# Fitting a minibinder to a type III secretion chaperone

The starting design is a 77-residue minibinder that lays its first two helices against a type III secretion system chaperone from an unclassified Verrucomicrobiota organism. No binder here has been made or tested; structures and outcomes alike are computed.

The target, possibly one domain of the protein: MPVPYLSLLESLRSSCNLPAFPDPLPSTQFHLKLESGVIVTIDFHPETNLVELFAQLGTYDAKDELDVLRKIAQANFLWAATAGGTLSARLDINTVYLAYQTPISSFNENQENEFFHLVEKFSMIAGQWQAILK

The starting design: MTKEMFFELLEEGIERAKKHGIDVNEAVLVLLDVLIEIAPDVKDAAEEVKKFIEEGKKSEEELREFIKEFKEKELKN

Predicted structure:
């Protein structure tokens, strides 16, 4: 587990006033349930040095598929309505997701508050979409 | 969604449109249409900005100045 990634997780734990993480962590993958009820999966991919945020947002009825996909396409435009994330759907199970990836180098030691802010924005967007899905 | 995040998204949307040579009016309208549908807490604010743009196409400078003044008014409360 790379020290820079552990530092980001610890800063997030502290900022969210969460209990201590296991020591050592069993994997790079971490699930965070925020007050909104949103479950955010945080992971690190050492082969590409990418930090990932991921959330399952909910499902839609088959009759609404076109409408949902049109909203997703609009929201992804310039990443403006996703706060930098990407909305996607698995059409085989009518399920919508939000994902975000960025190099870990985006977060210096003096920019750990930016990681918290990213998680906060990601979670707020995820919550808005969960409210309109099943 | 908080009003603070709403204005952050607007400001970021204008910057991204500018960097890609996309009309800031069109980019902001797309963002506003999405927020009106998914973000009830900022719907009234989003509709106010939309109304300003619908009165007639704005320059980037006009849009930024309106948003700055509106943000100051909304966040004072």
């Amino acid at each position: 587990m790379p020290v820079p990634y552990l530092s980001l997780l610890e800063s997030l734990r502290s900022s969210c006033n969460l209990p201590a993480f296991p020591d050592p962590l069993p994997s790079t993958q971490f699930h965070l349930k925020l007050e909104s009820g949103v479950i955010v999966t945080i992971d690190f991919h050492p082969e590409t040095n990418l930090v990932e945020l991921f959330a399952q947002l909910g499902t839609y009825d088959a009759k609404d598929e076109l409408d949902v996909l049109r909203k997703i396409a609009q929201a992804n435009f310039l990443w403006a309505a996703t706060a930098g994330g990407t909305l996607s759907a698995r059409l085989d199970i009518n399920t919508v997701y939000l994902a975000y990836q960025t190099p870990i180098s985006s977060f210096n030691e003096n920019q750990e508050n930016e990681f918290f802010h990213l998680v906060e924005k990601f979670s707020m967007i995820a919550g808005q979409w969960q409210a309109i899905l099943k | 969604m908080t009003k603070e995040m709403f204005f952050e998204l607007l400001e970021e949307g204008i910057e991204r449109a500018k960097k890609h040579g996309i009309d800031v009016n069109e980019a902001v309208l797309v963002l506003l249409d999405v927020l009106i549908e998914i973000a009830p807490d900022v719907k009234d604010a989003a509709e106010e900005v939309k109304k300003f743009i619908e009165e007639g196409k704005k320059s980037e400078e006009e849009l930024r100045e309106f948003i700055k003044e509106f943000k100051e008014k909304e966040l004072k409360n």

On the binder's first helix, M5 rests on target K121, M124 and I125, while E8 and E12 form salt bridges with K121. Binder R16 lies against the target's loop residues L78 and W79, hydrogen bonding to their backbone. On the second helix, V30, L31, V34 and I38 cover a stretch from target Q74 to A81, along with Q128 and W129. Each trial changes the incumbent, the best design so far.

## R to Y at position 16, L to R at 31, V to Y at 34

Consider these three changes. Do they raise, lower or preserve predicted binding? They lower it sharply, and no reliable bound arrangement emerges. Tyrosine lacks R16's guanidinium hydrogen bond donors, while the other changes bring charge and bulk to target A75, A80 and A81. Any of these could be responsible.

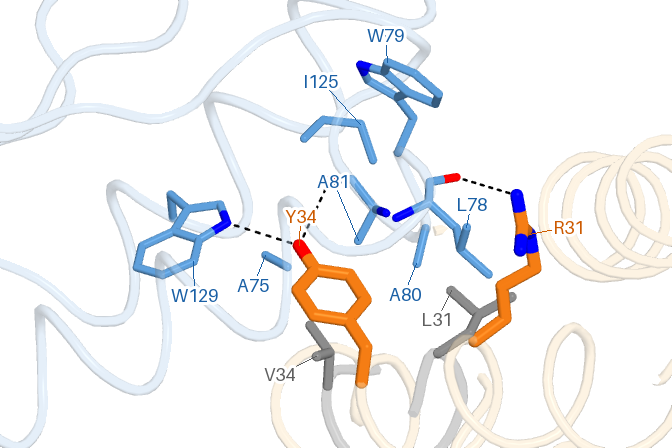
V to Y at 34 and L to R at 31 near target A75, A80 and A81, with old side chains gray, new ones orange and target residues blue. Only one of the repeated predictions is pictured each time, with dashes for its possible hydrogen bonds; some don't hold up in repeat predictions, and the text doesn't count them.

## V to T at position 34

Does the threonine variant retain less predicted affinity than the incumbent? No, it holds more. Threonine is about valine's size and keeps the contacts with target A75 and A81, but its hydroxyl adds a hydrogen bond to Q74, plausibly explaining the gain. Target Q128 also trades binder I38 for M1. This becomes the incumbent.

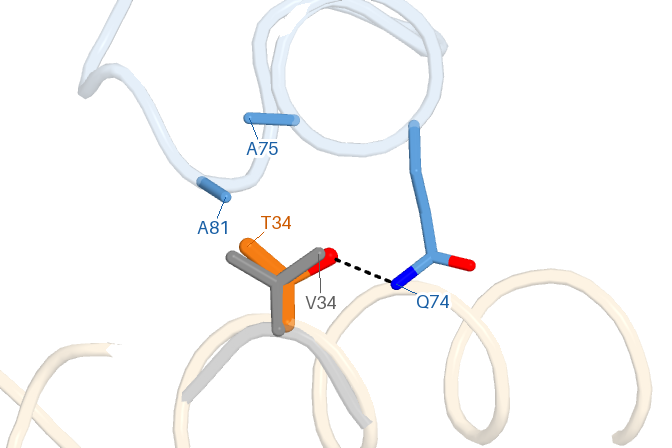
V to T at 34 beside target Q74, A75 and A81.

## M to L at position 5, L to T at 31, E to Y at 37

For predicted binding, is this variant an upgrade or a downgrade? Neither; it is a sideways move. Where glutamate only grazed target K71, Y37 lies against K71, W129 and I132. But L5 loses I125, T31 scarcely reaches A80 and A81, and binder E12 loses its salt bridge. Gains and losses may cancel, and the incumbent stays.

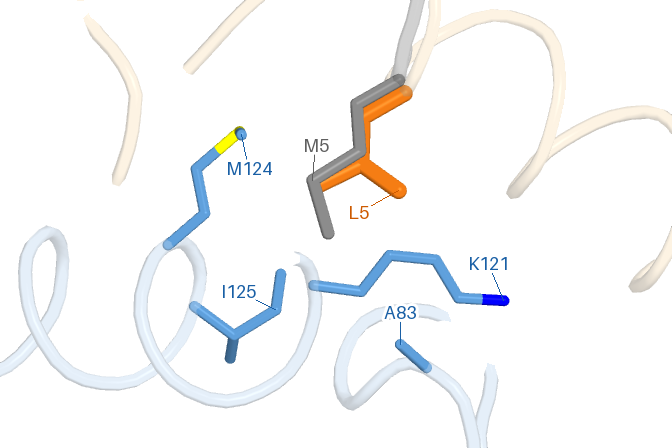
M to L at 5 near target K121, M124 and I125.

## M to L at position 1, M to I at 5, G to S at 13, A to S at 27

What's the likely effect of these four changes? Likely a large loss in binding. L1 adds target M124 and I125 to its contact with Q128, but I5 gives up those same two, and neither serine makes a firm contact. Perhaps the binder's flexible tip is a poor substitute for a grip from within the helix.

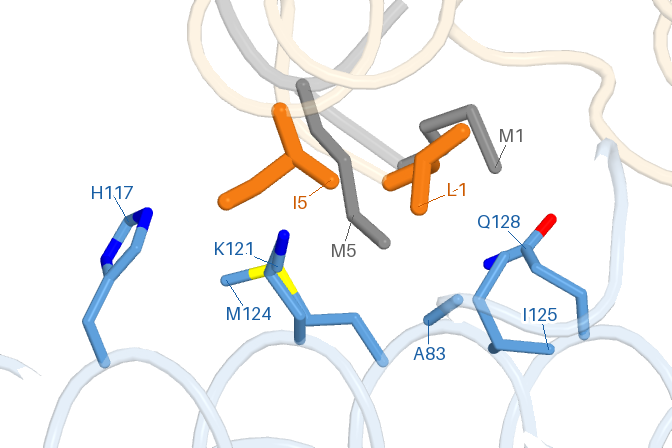
M to I at 5 and M to L at 1 near target K121, M124, I125 and Q128.

## E to H at position 8, H to Y at 20, I to W at 22, T to V at 34

Does this set raise, lower or preserve predicted binding? It lowers it greatly. The salt bridge from position 8 to target K121 becomes a hydrogen bond, Y20 shifts from L78 to W79, and W22, in the binder's loop, loses F77. Restoring valine removes the hydrogen bond to Q74, which probably accounts for part of the drop.

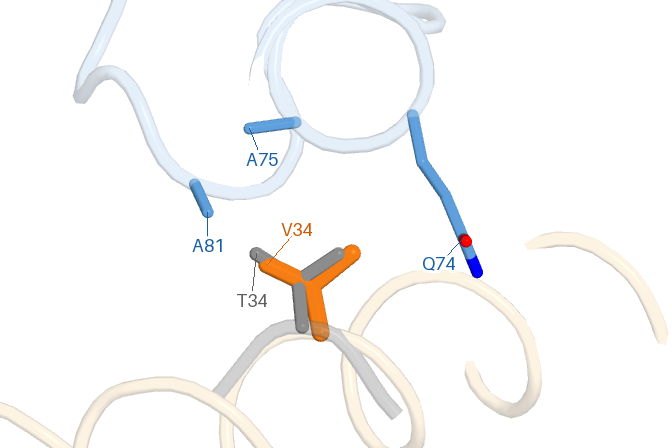
T to V at 34 beside target Q74, A75 and A81.

## E to Q at position 8, A to I at 17, I to G at 22, L to F at 31

Is this variant expected to retain less affinity than the incumbent? Yes, far less, and it finds no dependable placement. Glutamine removes a charge facing target K121, glycine removes the side chain covering F77 and L78, and the other changes add bulk near L78 and A80. Their effects cannot be separated.

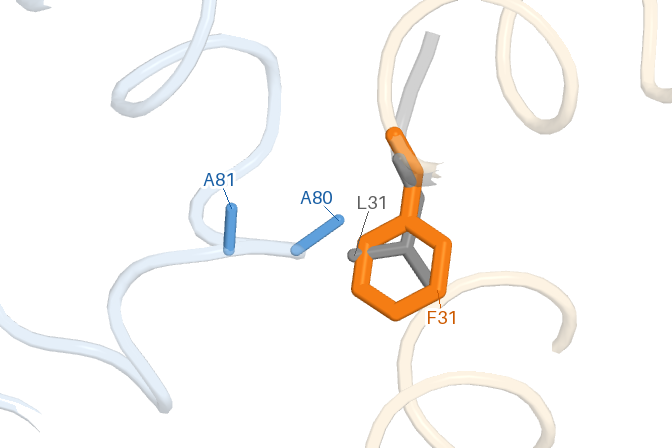
L to F at 31 near target A80 and A81.

## A to V at position 27

Is valine here a predicted upgrade or downgrade? A downgrade. Like alanine, it only brushes the target's loop. Despite some new contacts elsewhere, binder R16 loses both its packing and its hydrogen bond with target L78, and M5 loses I125. The extra bulk on the second helix may nudge the binder out of position.

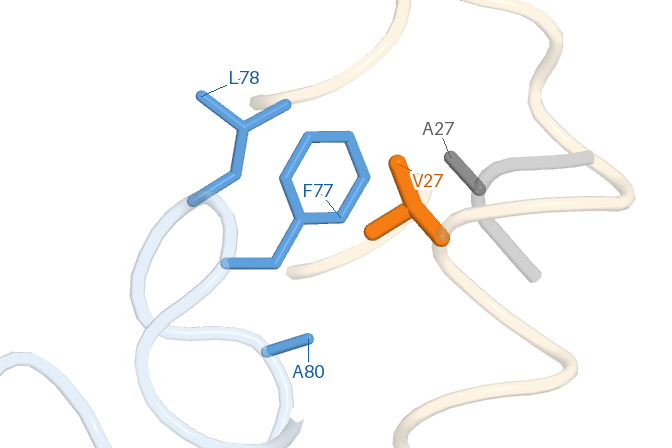
A to V at 27 near target F77, L78 and A80.

## E to H at position 8, L to F at 31, D to N at 33

What's the likely effect of this trio? Likely a loss in binding. H8 offers target K121 only a hydrogen bond, and binder E12's salt bridge goes too, leaving that lysine without either acidic partner. F31 keeps A80 but loses A81, while N33 stays marginal to Q74. Weaker charge pairing and poorer fit may both contribute.

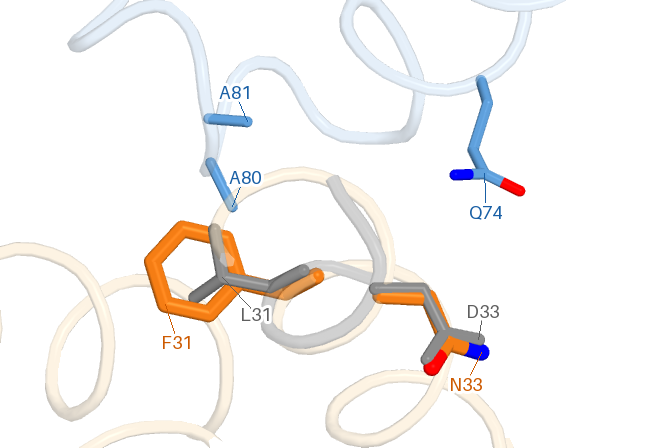
L to F at 31 and D to N at 33 near target Q74, A80 and A81.

## M to L at position 5, H to F at 20, E to Y at 37

Consider this combination. Does it raise, lower or preserve predicted binding? It raises it. L5 again loses target I125, and Y37 again covers K71, W129 and I132. This time L31 stays, and F20 reaches W79 as well as L78. Aromatic rings plausibly suit both largely nonpolar patches, though no change is isolated.

All three carry forward. In this new incumbent, binder E8 also hydrogen bonds to target H117, while T34 no longer bonds to Q74.

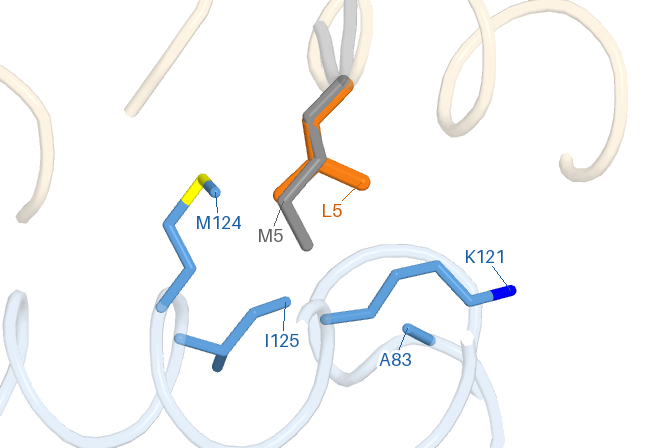
M to L at 5 near target K121, M124 and I125.

## L to Y at position 5, R to M at 16, Y to F at 37

Does this variant retain less predicted affinity than the incumbent? Yes, much less. All three side chains keep their packing partners, but methionine cannot donate R16's hydrogen bonds to the backbone of target L78 and W79. Binder E8's bond to H117 and L9's contact with A83 also vanish. Packing alone may not be enough at 16.

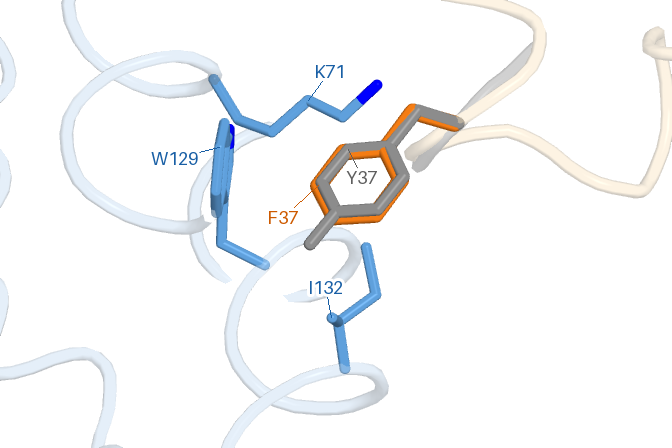
Y to F at 37 beside target K71, W129 and I132.

## E to D at position 8, R to Y at 16, T to Y at 34

For predicted binding, is this an upgrade or a downgrade? A steep downgrade, with no convincing bound structure. Aspartate shortens the reach toward target K121, Y16 displaces the arginine at the loop, and Y34 may crowd A75 and A81. Both tyrosines also appeared in the first trial, so suspicion falls on them.

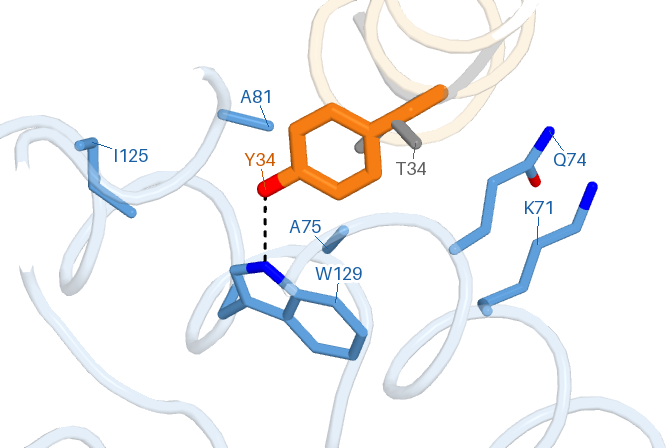
T to Y at 34 near target A75, A81 and W129.

## E to K at position 8, R to N at 16, Y to S at 37

What's the likely effect here? Likely a heavy loss in binding. K8 sets a positive charge beside target K121, replacing attraction with repulsion. The shorter N16 keeps only the hydrogen bond to L78's backbone, and S37 abandons W129 and I132. Three separate patches appear to weaken together.

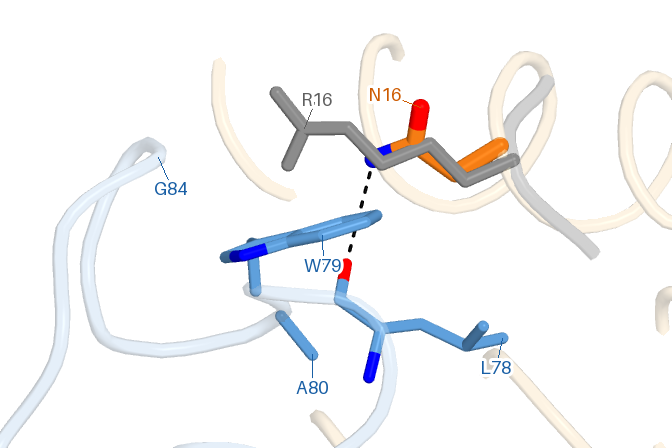
R to N at 16 near target L78 and W79.

## V to W at position 30, Y to Q at 37, I to H at 38, A to Y at 39

Do these changes raise, lower or preserve predicted binding? They lower it markedly. W30 keeps valine's partners, H38 hydrogen bonds to target Q74, and Y39, just past the second helix, bonds to W129 and A81's backbone. Yet positions 37 and 38 both leave W129, and new polar contacts apparently cannot replace that packing.

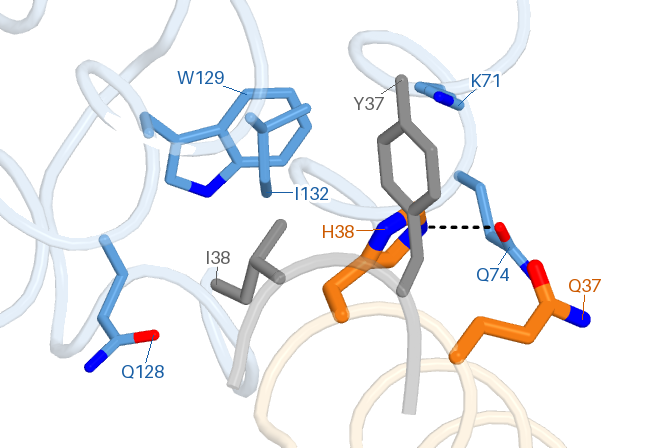
I to H at 38 and Y to Q at 37 near target K71, Q74, W129 and I132.

## F to Y at position 52

Does the tyrosine variant retain less predicted affinity than the incumbent? No, it retains about the same. This position is on the binder's third helix, and neither ring makes steady contact with the target, so the added hydroxyl probably has little to influence. The incumbent stays.

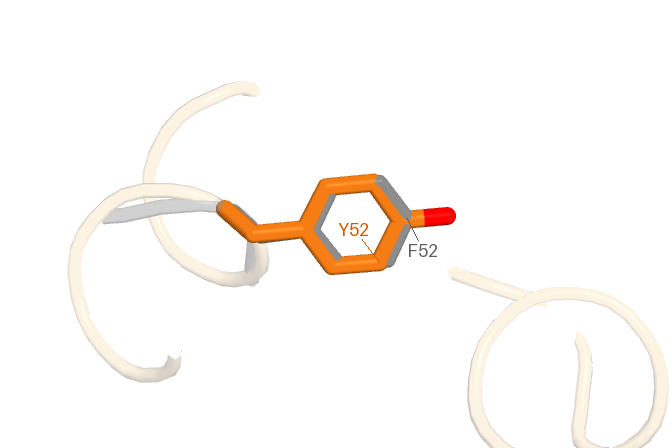
F to Y at 52, with no target residue close enough to draw.

## L to I at position 5, E to R at 8, L to I at 9

Is this variant a predicted upgrade or downgrade? A severe downgrade, lacking any trustworthy placement. R8 would face target K121 with a like charge. The isoleucines branch close to the backbone, which may spoil leucine's fit against M124 at position 5 and A83 at position 9.

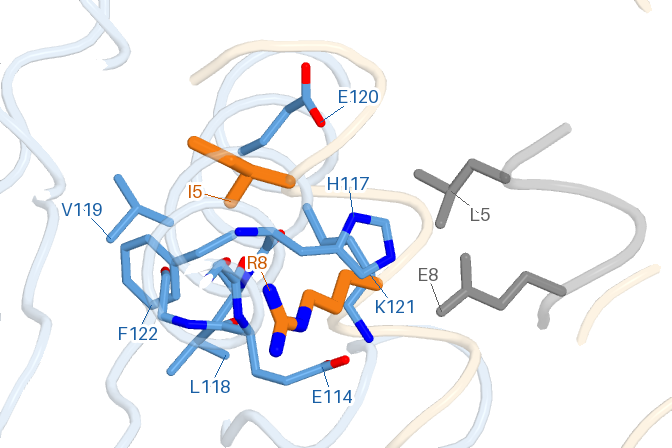
L to I at 5 and E to R at 8, laid onto the incumbent's pose near target H117 and K121.

## D to Q at position 33, T to Y at 34, Y to M at 37

What's the likely effect of these second-helix changes? Likely a large loss in binding. Q33 gains a hydrogen bond to target Q74 and Y34 gains one to W129, but M37 keeps only K71, and binder V30 loses Q74. An oversized residue at 34 and the missing ring at 37 are both plausible causes.

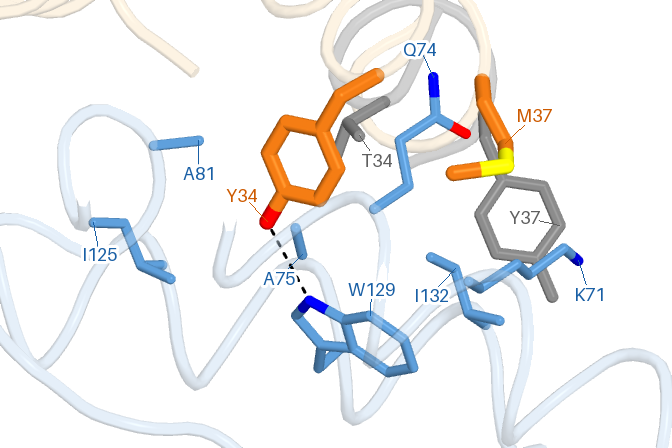
T to Y at 34 and Y to M at 37 near target K71, A75, A81 and W129.

## R to K at position 16, F to Y at 20, V to N at 30, A to L at 39

Consider these four changes. Do they raise, lower or preserve predicted binding? They lower it steeply. Y20 keeps its partners, N30 adds a hydrogen bond to target Q74, and L39 takes over Q128 from binder M1 and I38. But K16 hardly meets L78 and W79 and loses both backbone bonds, suggesting that arginine supplies more than charge.

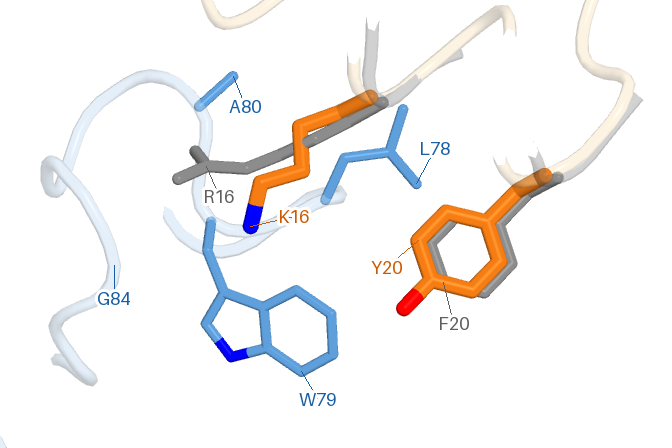
R to K at 16 and F to Y at 20 near target L78 and W79.

## G to A at position 13, L to T at 31, A to I at 45, F to Y at 52

Does this variant retain less predicted affinity than the incumbent? No, it holds more. T31 this time sits against target A80 and A81, and binder L35 joins it at A81. A13 only skims L78 and A80, while I45 and Y52, on the third helix, have no steady target contact. Binder E8's hydrogen bond to H117 and R16's to W79 are lost.

The contacts do not clearly explain the gain. Alanine may steady the first helix, or threonine may allow a closer approach. All four changes are kept.

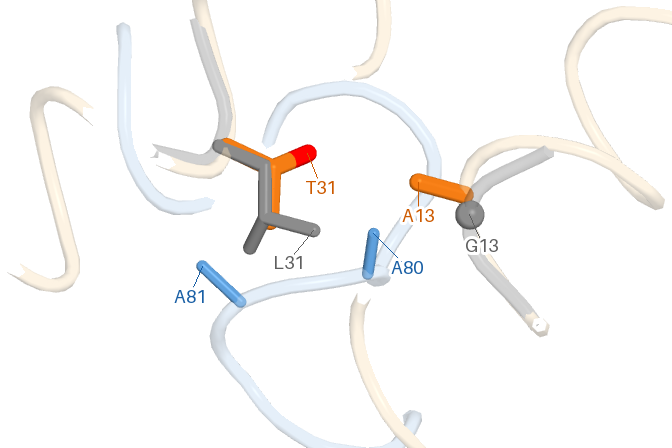
L to T at 31 and G to A at 13 near target A80 and A81.

## The resulting design and the target's preferences

This last incumbent is the best overall, predicted to bind far better than the start, with a confidently modelled interface. It carries L5, A13, F20, T31, T34, Y37, I45 and Y52.

Its sequence: MTKELFFELLEEAIERAKKFGIDVNEAVLVTLDTLIYIAPDVKDIAEEVKKYIEEGKKSEEELREFIKEFKEKELKN

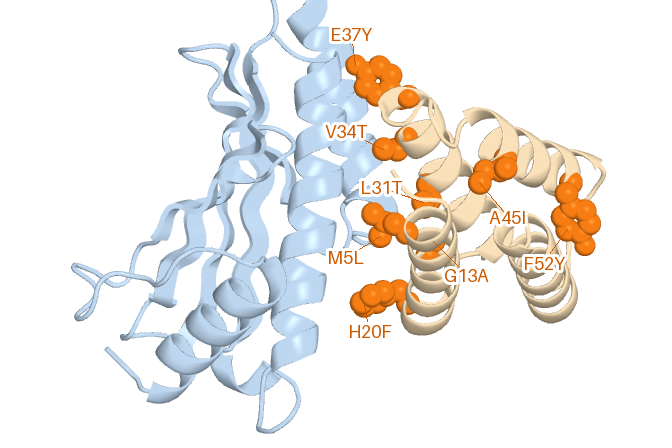
The final complex, target pale blue and binder pale orange, with side chains that differ from the start as orange spheres.

Most changes came in groups, so preferences at individual positions are largely inferred. On the binder's first helix, the predictions favor leucine or methionine at 5 against target K121 and M124, glutamate at 8 to pair with K121, and leucine at 9 against A83. They favor arginine at 16 for packing and backbone hydrogen bonding at the L78 and W79 loop, with isoleucine at 22 covering F77 and L78. Phenylalanine at 20 accompanies a gain, though it is not among the final interface's main contacts.

On the second helix, they favor compact side chains facing target Q74 through A81: alanine at 27, valine at 30, threonine or leucine at 31, and threonine at 34. Around W129 they favor broader nonpolar cover from tyrosine at 37 and isoleucine at 38. They disfavor positive charge at 8, replacing R16, extra bulk at 27, 31 or 34, and giving up the packing on W129 for additional hydrogen bonds.